A Small Helical Binder on a Zinc-Finger Domain: Worked Problems in Interface Design

The target is a zinc-finger domain-containing protein of the IS204/IS1001/IS1096/IS1165 transposase family, from Actinomycetes. Transposases are enzymes that move segments of DNA. The binder is a 78-residue helical miniprotein. Structures and the direction of every change in binding come from computation alone, and no measurement has confirmed them.

Target sequence: MSAVSITDIDVEVVLRRRSRRLHCPRGQFVTATYDRCSRRWRHLDLATHRLWLVYEIRRLRCPDCGVRTEQVPWARPGARHTRDYEDTVLWLAARTDRTAVATLLRCA

Starting design, the first incumbent: SSEEKKEMIKKIKKTQNETVDEVKEKVEEDDDFDADEATEIAKKKFDKLSKKGSPDAVKKNLALTIAIAAIIVSILNN

Predicted starting complex, target first:
């Protein structure tokens, strides 16, 4: 997959992390990977483009915790949008109606 | 000509991907790497293209690449 993919309406950016030292959600150092899965998060728009972050998220095998999904700094667990996107939605929703928020952020 | 435009688009896309890859590597290697340094990497790589023609296309795609690089630095350094 290309490092970045740009069309008329979408930008996809493939992310990487320093991956040699992974920690389980409880902070234990873990080097054993259970599996990998490509995930995509919606971030705030880049001008007229929708901006997507793509990352191969790992699940970790921890002897104490079992299988746990790695935590990434840009999104809350299980989220389909970045933390910044979610926070922007909440800020706007407190100040205007749902239709205006959906129009500004181009979301459902 | 159509063939010349297609070739320049290929070069722009290649330059964008090379810039983004280098920015990702620098962010991983150096905790102090910032958006200004990422901007300079993009400017240097795209400067080679502007000397070959198509200045409007190069300028537009340089600006987009700088914005993407700054986002990568912000996302990975948090």
């Amino acid at each position: 997959m290309s490092a970045v993919s740009i069309t008329d309406i979408d930008v996809e950016v493939v992310l990487r992390r320093r991956s040699r030292r992974l920690h389980c959600p409880r902070g234990q150092f873990v080097t054993a990977t259970y599996d990998r899965c490509s995930r995509r998060w919606r971030h705030l728009d880049l001008a007229t483009h929708r901006l997507w972050l793509v990352y191969e998220i790992r699940r970790l095998r921890c002897p104490d915790c079992g299988v746990r999904t790695e935590q990434v700094p840009w999104a809350r667990p299980g989220a389909r949008h970045t933390r910044d996107y979610e926070d922007t939605v909440l800020w706007l929703a407190a100040r205007t109606d749902r239709t205006a928020v959906a129009t500004l952020l181009r979301c459902a | 000509s159509s063939e010349e435009k297609k070739e320049m688009i290929k070069k722009i896309k290649k330059t964008q991907n090379e810039t983004v890859d280098e920015v990702k590597e620098k962010v991983e290697e150096d905790d102090d790497f910032d958006a200004d340094e990422a901007t300079e990497i993009a400017k240097k790589k795209f400067d080679k293209l502007s000397k070959k023609g198509s200045p409007d296309a190069v300028k537009k795609n340089l600006a987009l690449t700088i914005a993407i690089a700054a986002i990568i630095v912000s996302i990975l350094n948090n």

In the modelled complex, two binder helices do most of the work. Helix 1 lies along the target's S2 to V4 and V14 to R18. Its N17 side chain hydrogen-bonds to the backbone of target A3 and V4, V20 packs against the same two residues, and the K24 side chain hydrogen-bonds to the backbone of A3 and V14. Further along, E28 forms a salt bridge with target R16 and D31 forms one with target R18. Helix 3 supplies the greasy face: binder L64, A67, I68, I71, I72 and I75 cover target I6, V11, V13, L46, L51, L53 and W74. So one helix is mostly polar and charged against backbone and arginines, while the other is hydrophobic against hydrophobic. Each problem below changes the incumbent and asks what follows.

Problem: The substitution is N to Q at position 17, in helix 1. The asparagine side chain hydrogen-bonds to the backbone of target A3 and V4. Glutamine carries the same amide on a longer chain. Does the extra length matter?

Solution: The design ranks lower than the incumbent, a predicted loss, and N17 stays. Q17 keeps both hydrogen bonds in the model and also packs on target V4, so the contacts do not explain the result. One possible cost is that a longer, more flexible side chain must be held still.

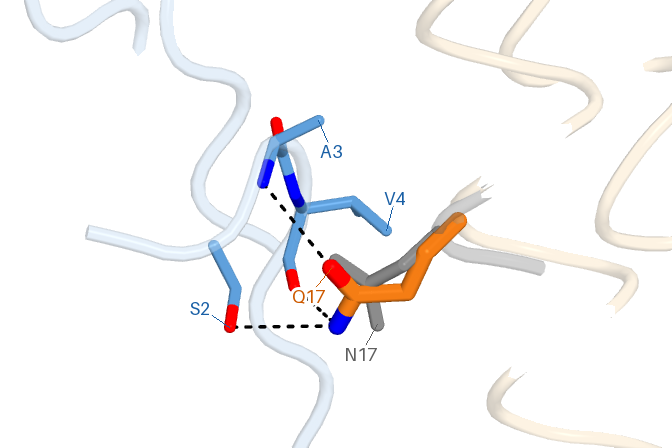
Close-up of N to Q at position 17, with the old side chain in gray, the new one in orange and target residues S2, A3 and V4 in blue. In every panel, a dashed line is a polar contact in that particular model; some don't hold up in repeat predictions, and the text doesn't count them.

Problem: The substitution is L to I at position 64, in helix 3. The leucine packs against target I6 and L46. Isoleucine has the same number of atoms, branched closer to the backbone. Is shape alone important here?

Solution: This is expected to be a much weaker binder, and L64 is kept. The model no longer places the binder with confidence, so there are no new contacts to read. Since size and greasiness barely change, the likely reason is the shape of the side chain.

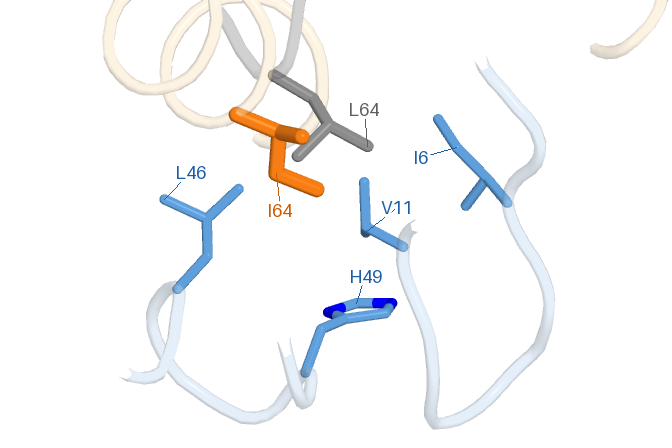
Close-up of L to I at position 64, with target residues I6, V11, L46 and H49.

Problem: Two substitutions come together: D to Q at position 30, in a loop, and I to K at position 75, near the end of helix 3. D30 only grazes target R18, while I75 packs on target L53 and W74. What happens when one loses its charge and the other gains one?

Solution: The predicted effect is strongly negative, and neither substitution is carried forward. The binding pose becomes uncertain. A charged lysine is a poor match for the hydrophobic L53 and W74, which may contribute, but the pair cannot be separated here.

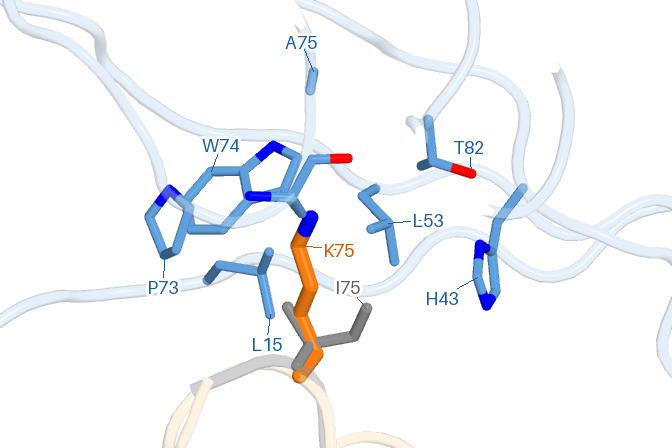
Close-up of I to K at position 75, laid onto the earlier design's pose, with target residues including L53, P73 and W74.

Problem: The substitution is I to Y at position 75 alone. The isoleucine packs on target L53 and W74. Can an aromatic ring take its place beside the tryptophan?

Solution: The design ranks far lower, and the incumbent keeps I75. Again the model settles on no reliable arrangement. Tyrosine is much bulkier than isoleucine and carries a polar hydroxyl, so it may simply not fit the space available.

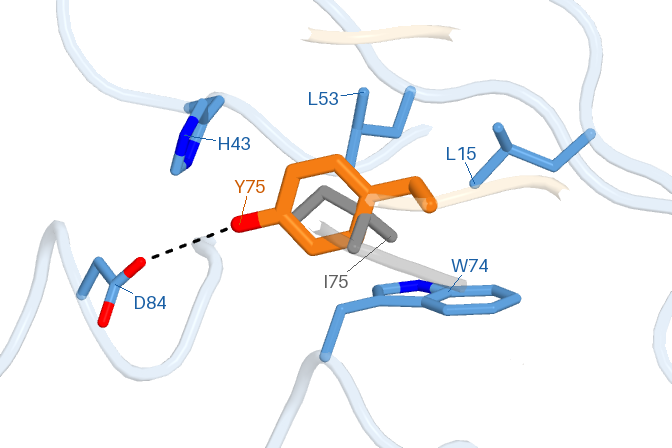
Close-up of I to Y at position 75, with target residues L15, H43, L53, W74 and D84.

Problem: The substitution is D to A at position 30 alone. The aspartate lies in the loop after helix 1, only lightly in contact with target R18. How much can such a marginal residue be worth?

Solution: A large predicted loss follows, so D30 remains. Confidence in the pose disappears here too. Removing a negative charge near an arginine could hurt, but so slight a contact does not account for a drop of this size.

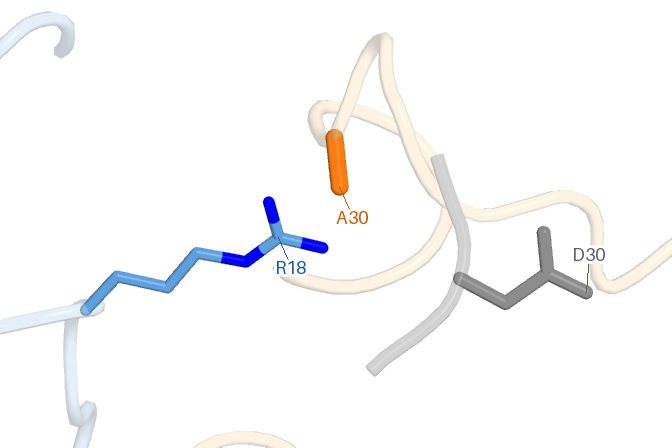
Close-up of D to A at position 30, laid onto the earlier design's pose, with target residue R18.

Problem: Two neighbours in helix 1 change at once: Q to F at position 16 and N to D at position 17. Q16 brushes target V4 and I6; N17 hydrogen-bonds to the backbone of target A3 and V4. Does a new ring plus a new charge help?

Solution: The pair is expected to be a far weaker binder, and both original residues stay. No dependable pose emerges. The result belongs to the two substitutions jointly, and nothing in the contacts says which one matters more.

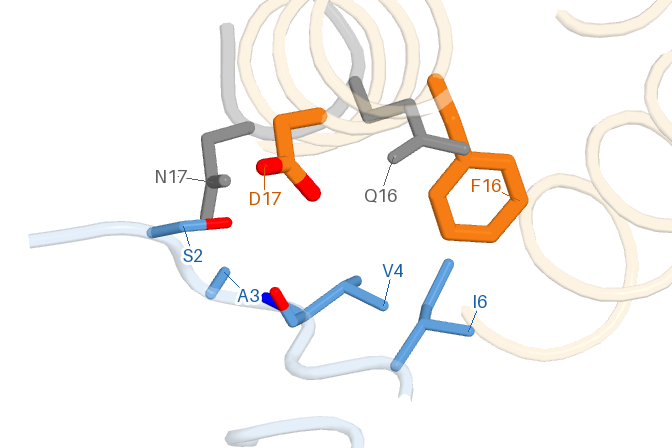
Close-up of Q to F at position 16 and N to D at position 17, with target residues S2, A3, V4 and I6.

Problem: The two substitutions are D to N at position 21, in helix 1, and N to Q at position 78, the last residue. D21 lightly touches target A3 and R16, and N78 lightly touches target P73. One removes a charge; the other lengthens a side chain. What is the combined effect?

Solution: The design ranks higher, and both substitutions are carried into the new incumbent. N21 still only skims target A3, while Q78 now packs on target P73. The longer side chain probably accounts for that added contact, though the gain itself cannot be assigned to either change.

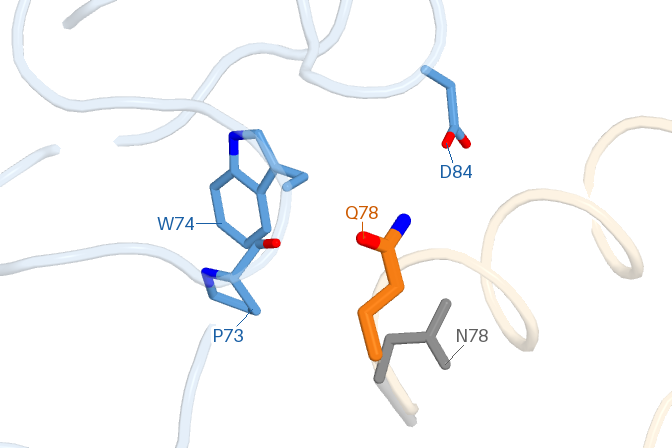
Close-up of N to Q at position 78, with target residues P73, W74 and D84.

Problem: The substitution is I to P at position 72, within helix 3. The isoleucine packs on target V13. Proline is also nonpolar. Is that enough?

Solution: The predicted effect is strongly negative, and I72 stays. The model loses its grip on how the two proteins meet. Proline disrupts helices, so the likely damage is to the helix itself and not only to one contact.

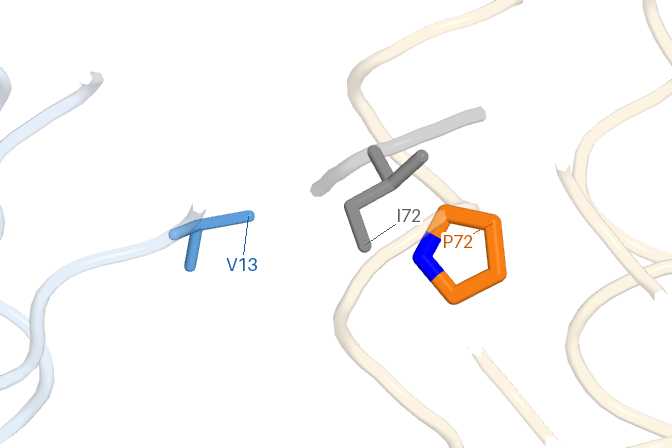
Close-up of I to P at position 72, laid onto the earlier design's pose, with target residue V13.

Problem: The substitution is E to D at position 25, in helix 1. The glutamate makes no steady contact with the target. Aspartate keeps the negative charge on a shorter side chain. Does the difference register?

Solution: A predicted gain results, and D25 joins the incumbent. D25 forms a salt bridge with target R16, and the neighbouring binder K24 now packs on R16 as well. Attraction between opposite charges is the likely reason, with the shorter acid apparently better placed to use it.

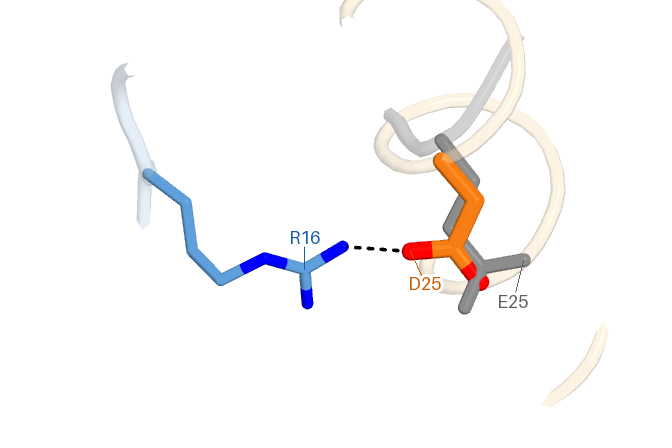
Close-up of E to D at position 25, with target residue R16.

Problem: Two substitutions are combined: N to R at position 17 and Q to N at position 78, the latter restoring the starting residue. N17 hydrogen-bonds to the backbone of target A3 and V4; Q78 packs on target P73 and hydrogen-bonds to target R83. What do the two changes do together?

Solution: The design ranks far lower, and the incumbent keeps N17 and Q78. R17 merely skims target S2, A3 and V4, and N78 holds no steady contact. Binder V20 also loses its packing on A3, and K24 its packing on R16. Lost hydrogen bonds at both sites plausibly contribute, in shares that cannot be told apart.

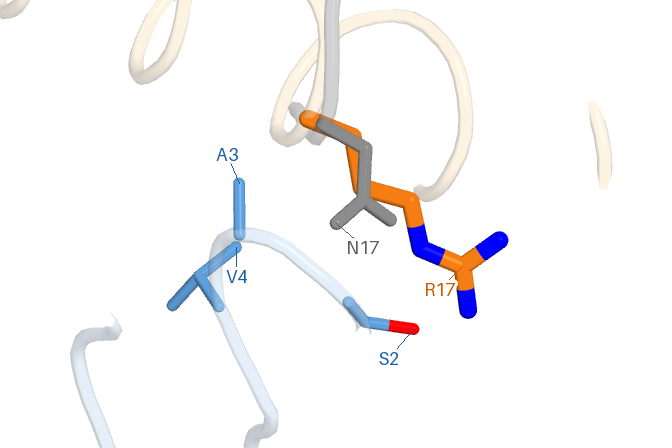
Close-up of N to R at position 17, with target residues S2, A3 and V4.

Problem: The substitution is L to Q at position 64. The leucine packs on target I6 and L46. Glutamine is similar in length but polar. Can it serve at this spot?

Solution: It is expected to be a much weaker binder, so L64 stays. Q64 still packs on target I6 but not on L46. Nearby, binder Q16 picks up packing on target V4 while V20 loses it. A polar amide among hydrophobic residues is the likely problem.

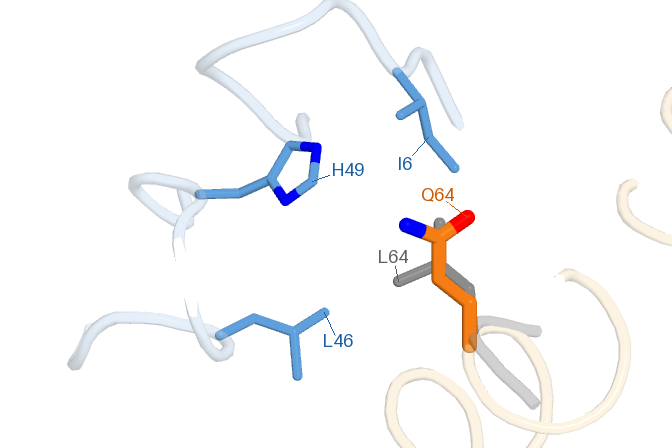
Close-up of L to Q at position 64, with target residues I6, L46 and H49.

Problem: L to I at position 64 returns, now in an incumbent that carries N21, D25 and Q78. The leucine still packs on target I6 and L46. Does the new background change the answer?

Solution: The design ranks lower, though by less than the same substitution did in the starting design, and L64 stays. I64 barely reaches target I6 and has lost L46. Binder I68 gains packing on target V4 and V13, which evidently does not make up the difference. Side-chain shape again looks like the cause.

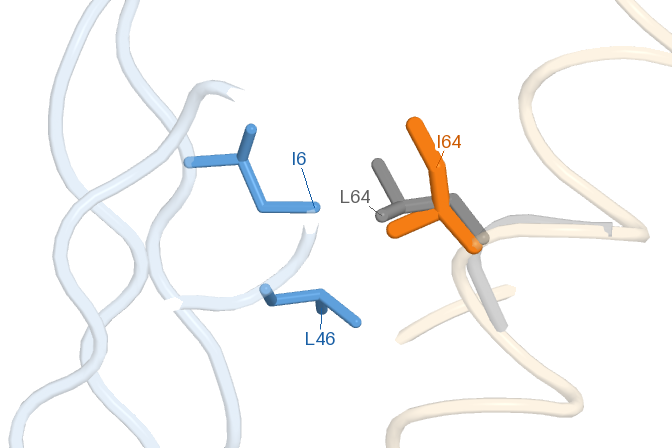
Close-up of L to I at position 64 in the later incumbent, with target residues I6 and L46.

Problem: The substitution is N to D at position 17, this time without a change at position 16. The asparagine side chain hydrogen-bonds to the backbone of target A3 and V4. What does swapping its amide for an acid do?

Solution: The prediction is essentially level, so N17 is retained. D17 only brushes target S2, A3 and V4, while binder I68 gains packing on target V4 and V13. That gain may offset the lost hydrogen bonds.

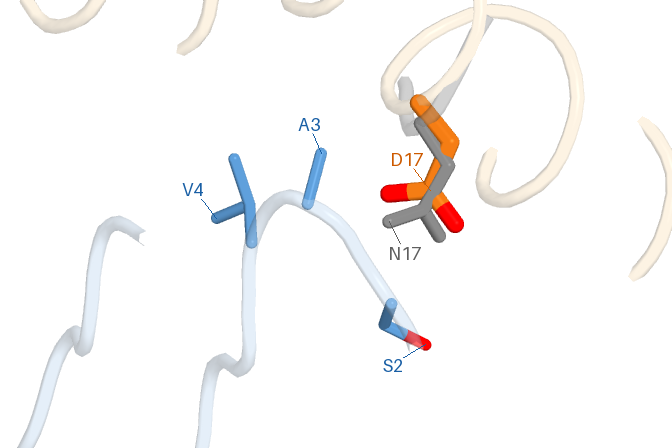
Close-up of N to D at position 17, with target residues S2, A3 and V4.

Problem: The substitution is D to S at position 31, in the loop after helix 1. In the starting design D31 paired with target R18, but in the current incumbent it makes no steady contact. Is its charge still needed?

Solution: No clear difference is predicted, and D31 stays. S31 lightly touches target R18. With no steady contact to lose, a neutral result is unsurprising.

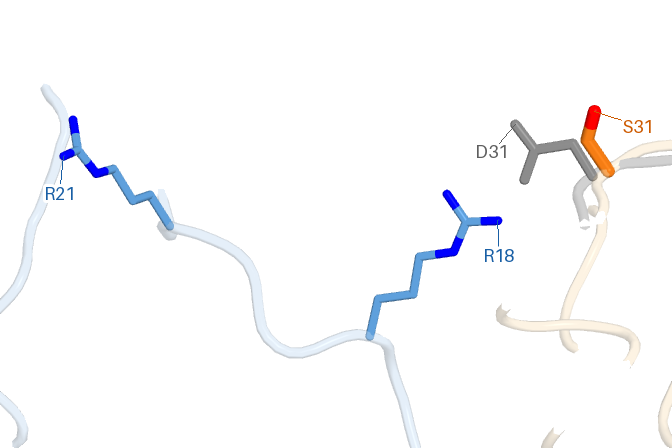
Close-up of D to S at position 31, with target residues R18 and R21.

Problem: The substitution is K to Q at position 24, in helix 1. The lysine side chain hydrogen-bonds to the backbone of target V14 and packs on target R16, whose positive charge matches its own. What if the charge goes and the hydrogen-bonding ability stays?

Solution: The predicted effect is positive, and Q24 enters the incumbent. Its side chain hydrogen-bonds to the backbone of target V14 and R16, and it packs on target L15. Elsewhere, the backbone of binder N21 hydrogen-bonds to R16 and Q78 hydrogen-bonds to target D84, while N17 loses its bond to V4. Relief from like-charge repulsion is the probable reason.

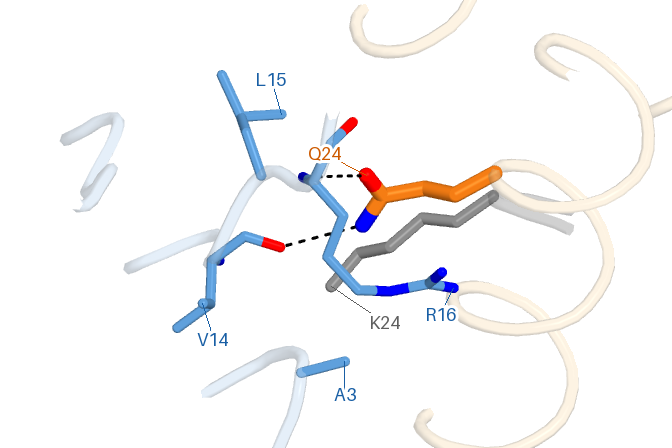
Close-up of K to Q at position 24, with target residues A3, V14, L15 and R16.

Problem: The substitution is I to V at position 75. The isoleucine packs on target L53 and W74. Valine is also branched and greasy, but one carbon smaller. Is the lost carbon missed?

Solution: The two designs rank about equal, so I75 stays. V75 still packs on target L53 and W74; binder E28 gains packing on target R17, and L76 on target L15. Keeping a compact hydrophobic side chain here probably preserves what matters.

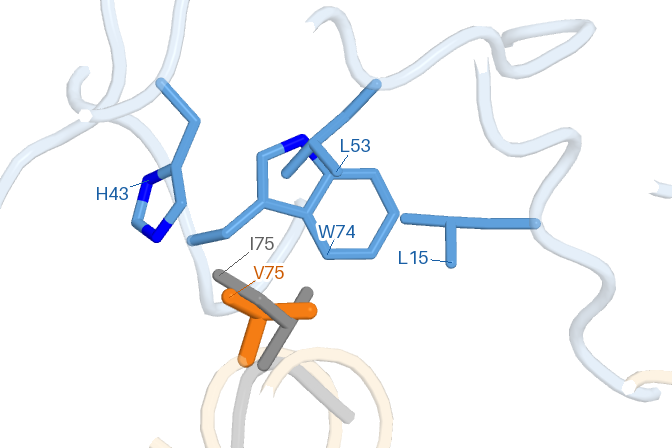
Close-up of I to V at position 75, with target residues L15, H43, L53 and W74.

The last incumbent is the best design overall. It differs from the start by D to N at position 21, K to Q at position 24, E to D at position 25 and N to Q at position 78, and it is predicted to be a far stronger binder than the start.

Best design: SSEEKKEMIKKIKKTQNETVNEVQDKVEEDDDFDADEATEIAKKKFDKLSKKGSPDAVKKNLALTIAIAAIIVSILNQ

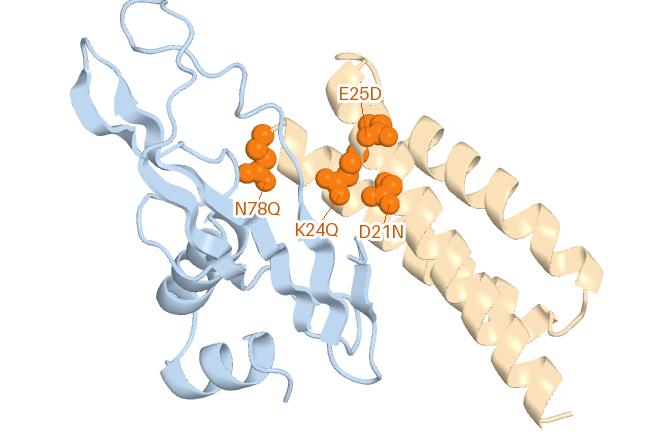
The whole final complex, with the target in pale blue, the binder in pale orange and the side chains that differ from the start as orange spheres.

What does this target want from a binder? On the helix 3 side, the predictions favor a hydrophobic face. Position 64 calls for leucine: isoleucine ranks lower in two backgrounds, and glutamine far lower. Position 75 accepts isoleucine or valine against target L53 and W74, but not tyrosine; lysine also fares badly, though only alongside a change at position 30. Position 72 should avoid proline. Binder A67, I68 and I71 complete this face in the model but are never tested.

On the helix 1 side, the predictions favor side chains that suit target R16 and the exposed backbone near it. Aspartate at position 25 offers R16 an opposite charge, and glutamine at position 24 offers hydrogen bonds without a competing positive charge. At position 17 asparagine is the safe choice: aspartate alone ranks level, glutamine lower, and arginine appears only within a poor pair. Phenylalanine at position 16 is likewise tested only in a poor pair, so its own effect stays open.

At the edges, aspartate at position 30 is worth keeping even though its contacts do not show why, while position 31 tolerates serine. Glutamine at position 78 reaches target P73 and D84, but its benefit was never separated from that of asparagine at position 21. In short, the predictions favor matching grease with well-shaped grease, meeting arginine with negative or neutral polar groups, and leaving the helices unbroken.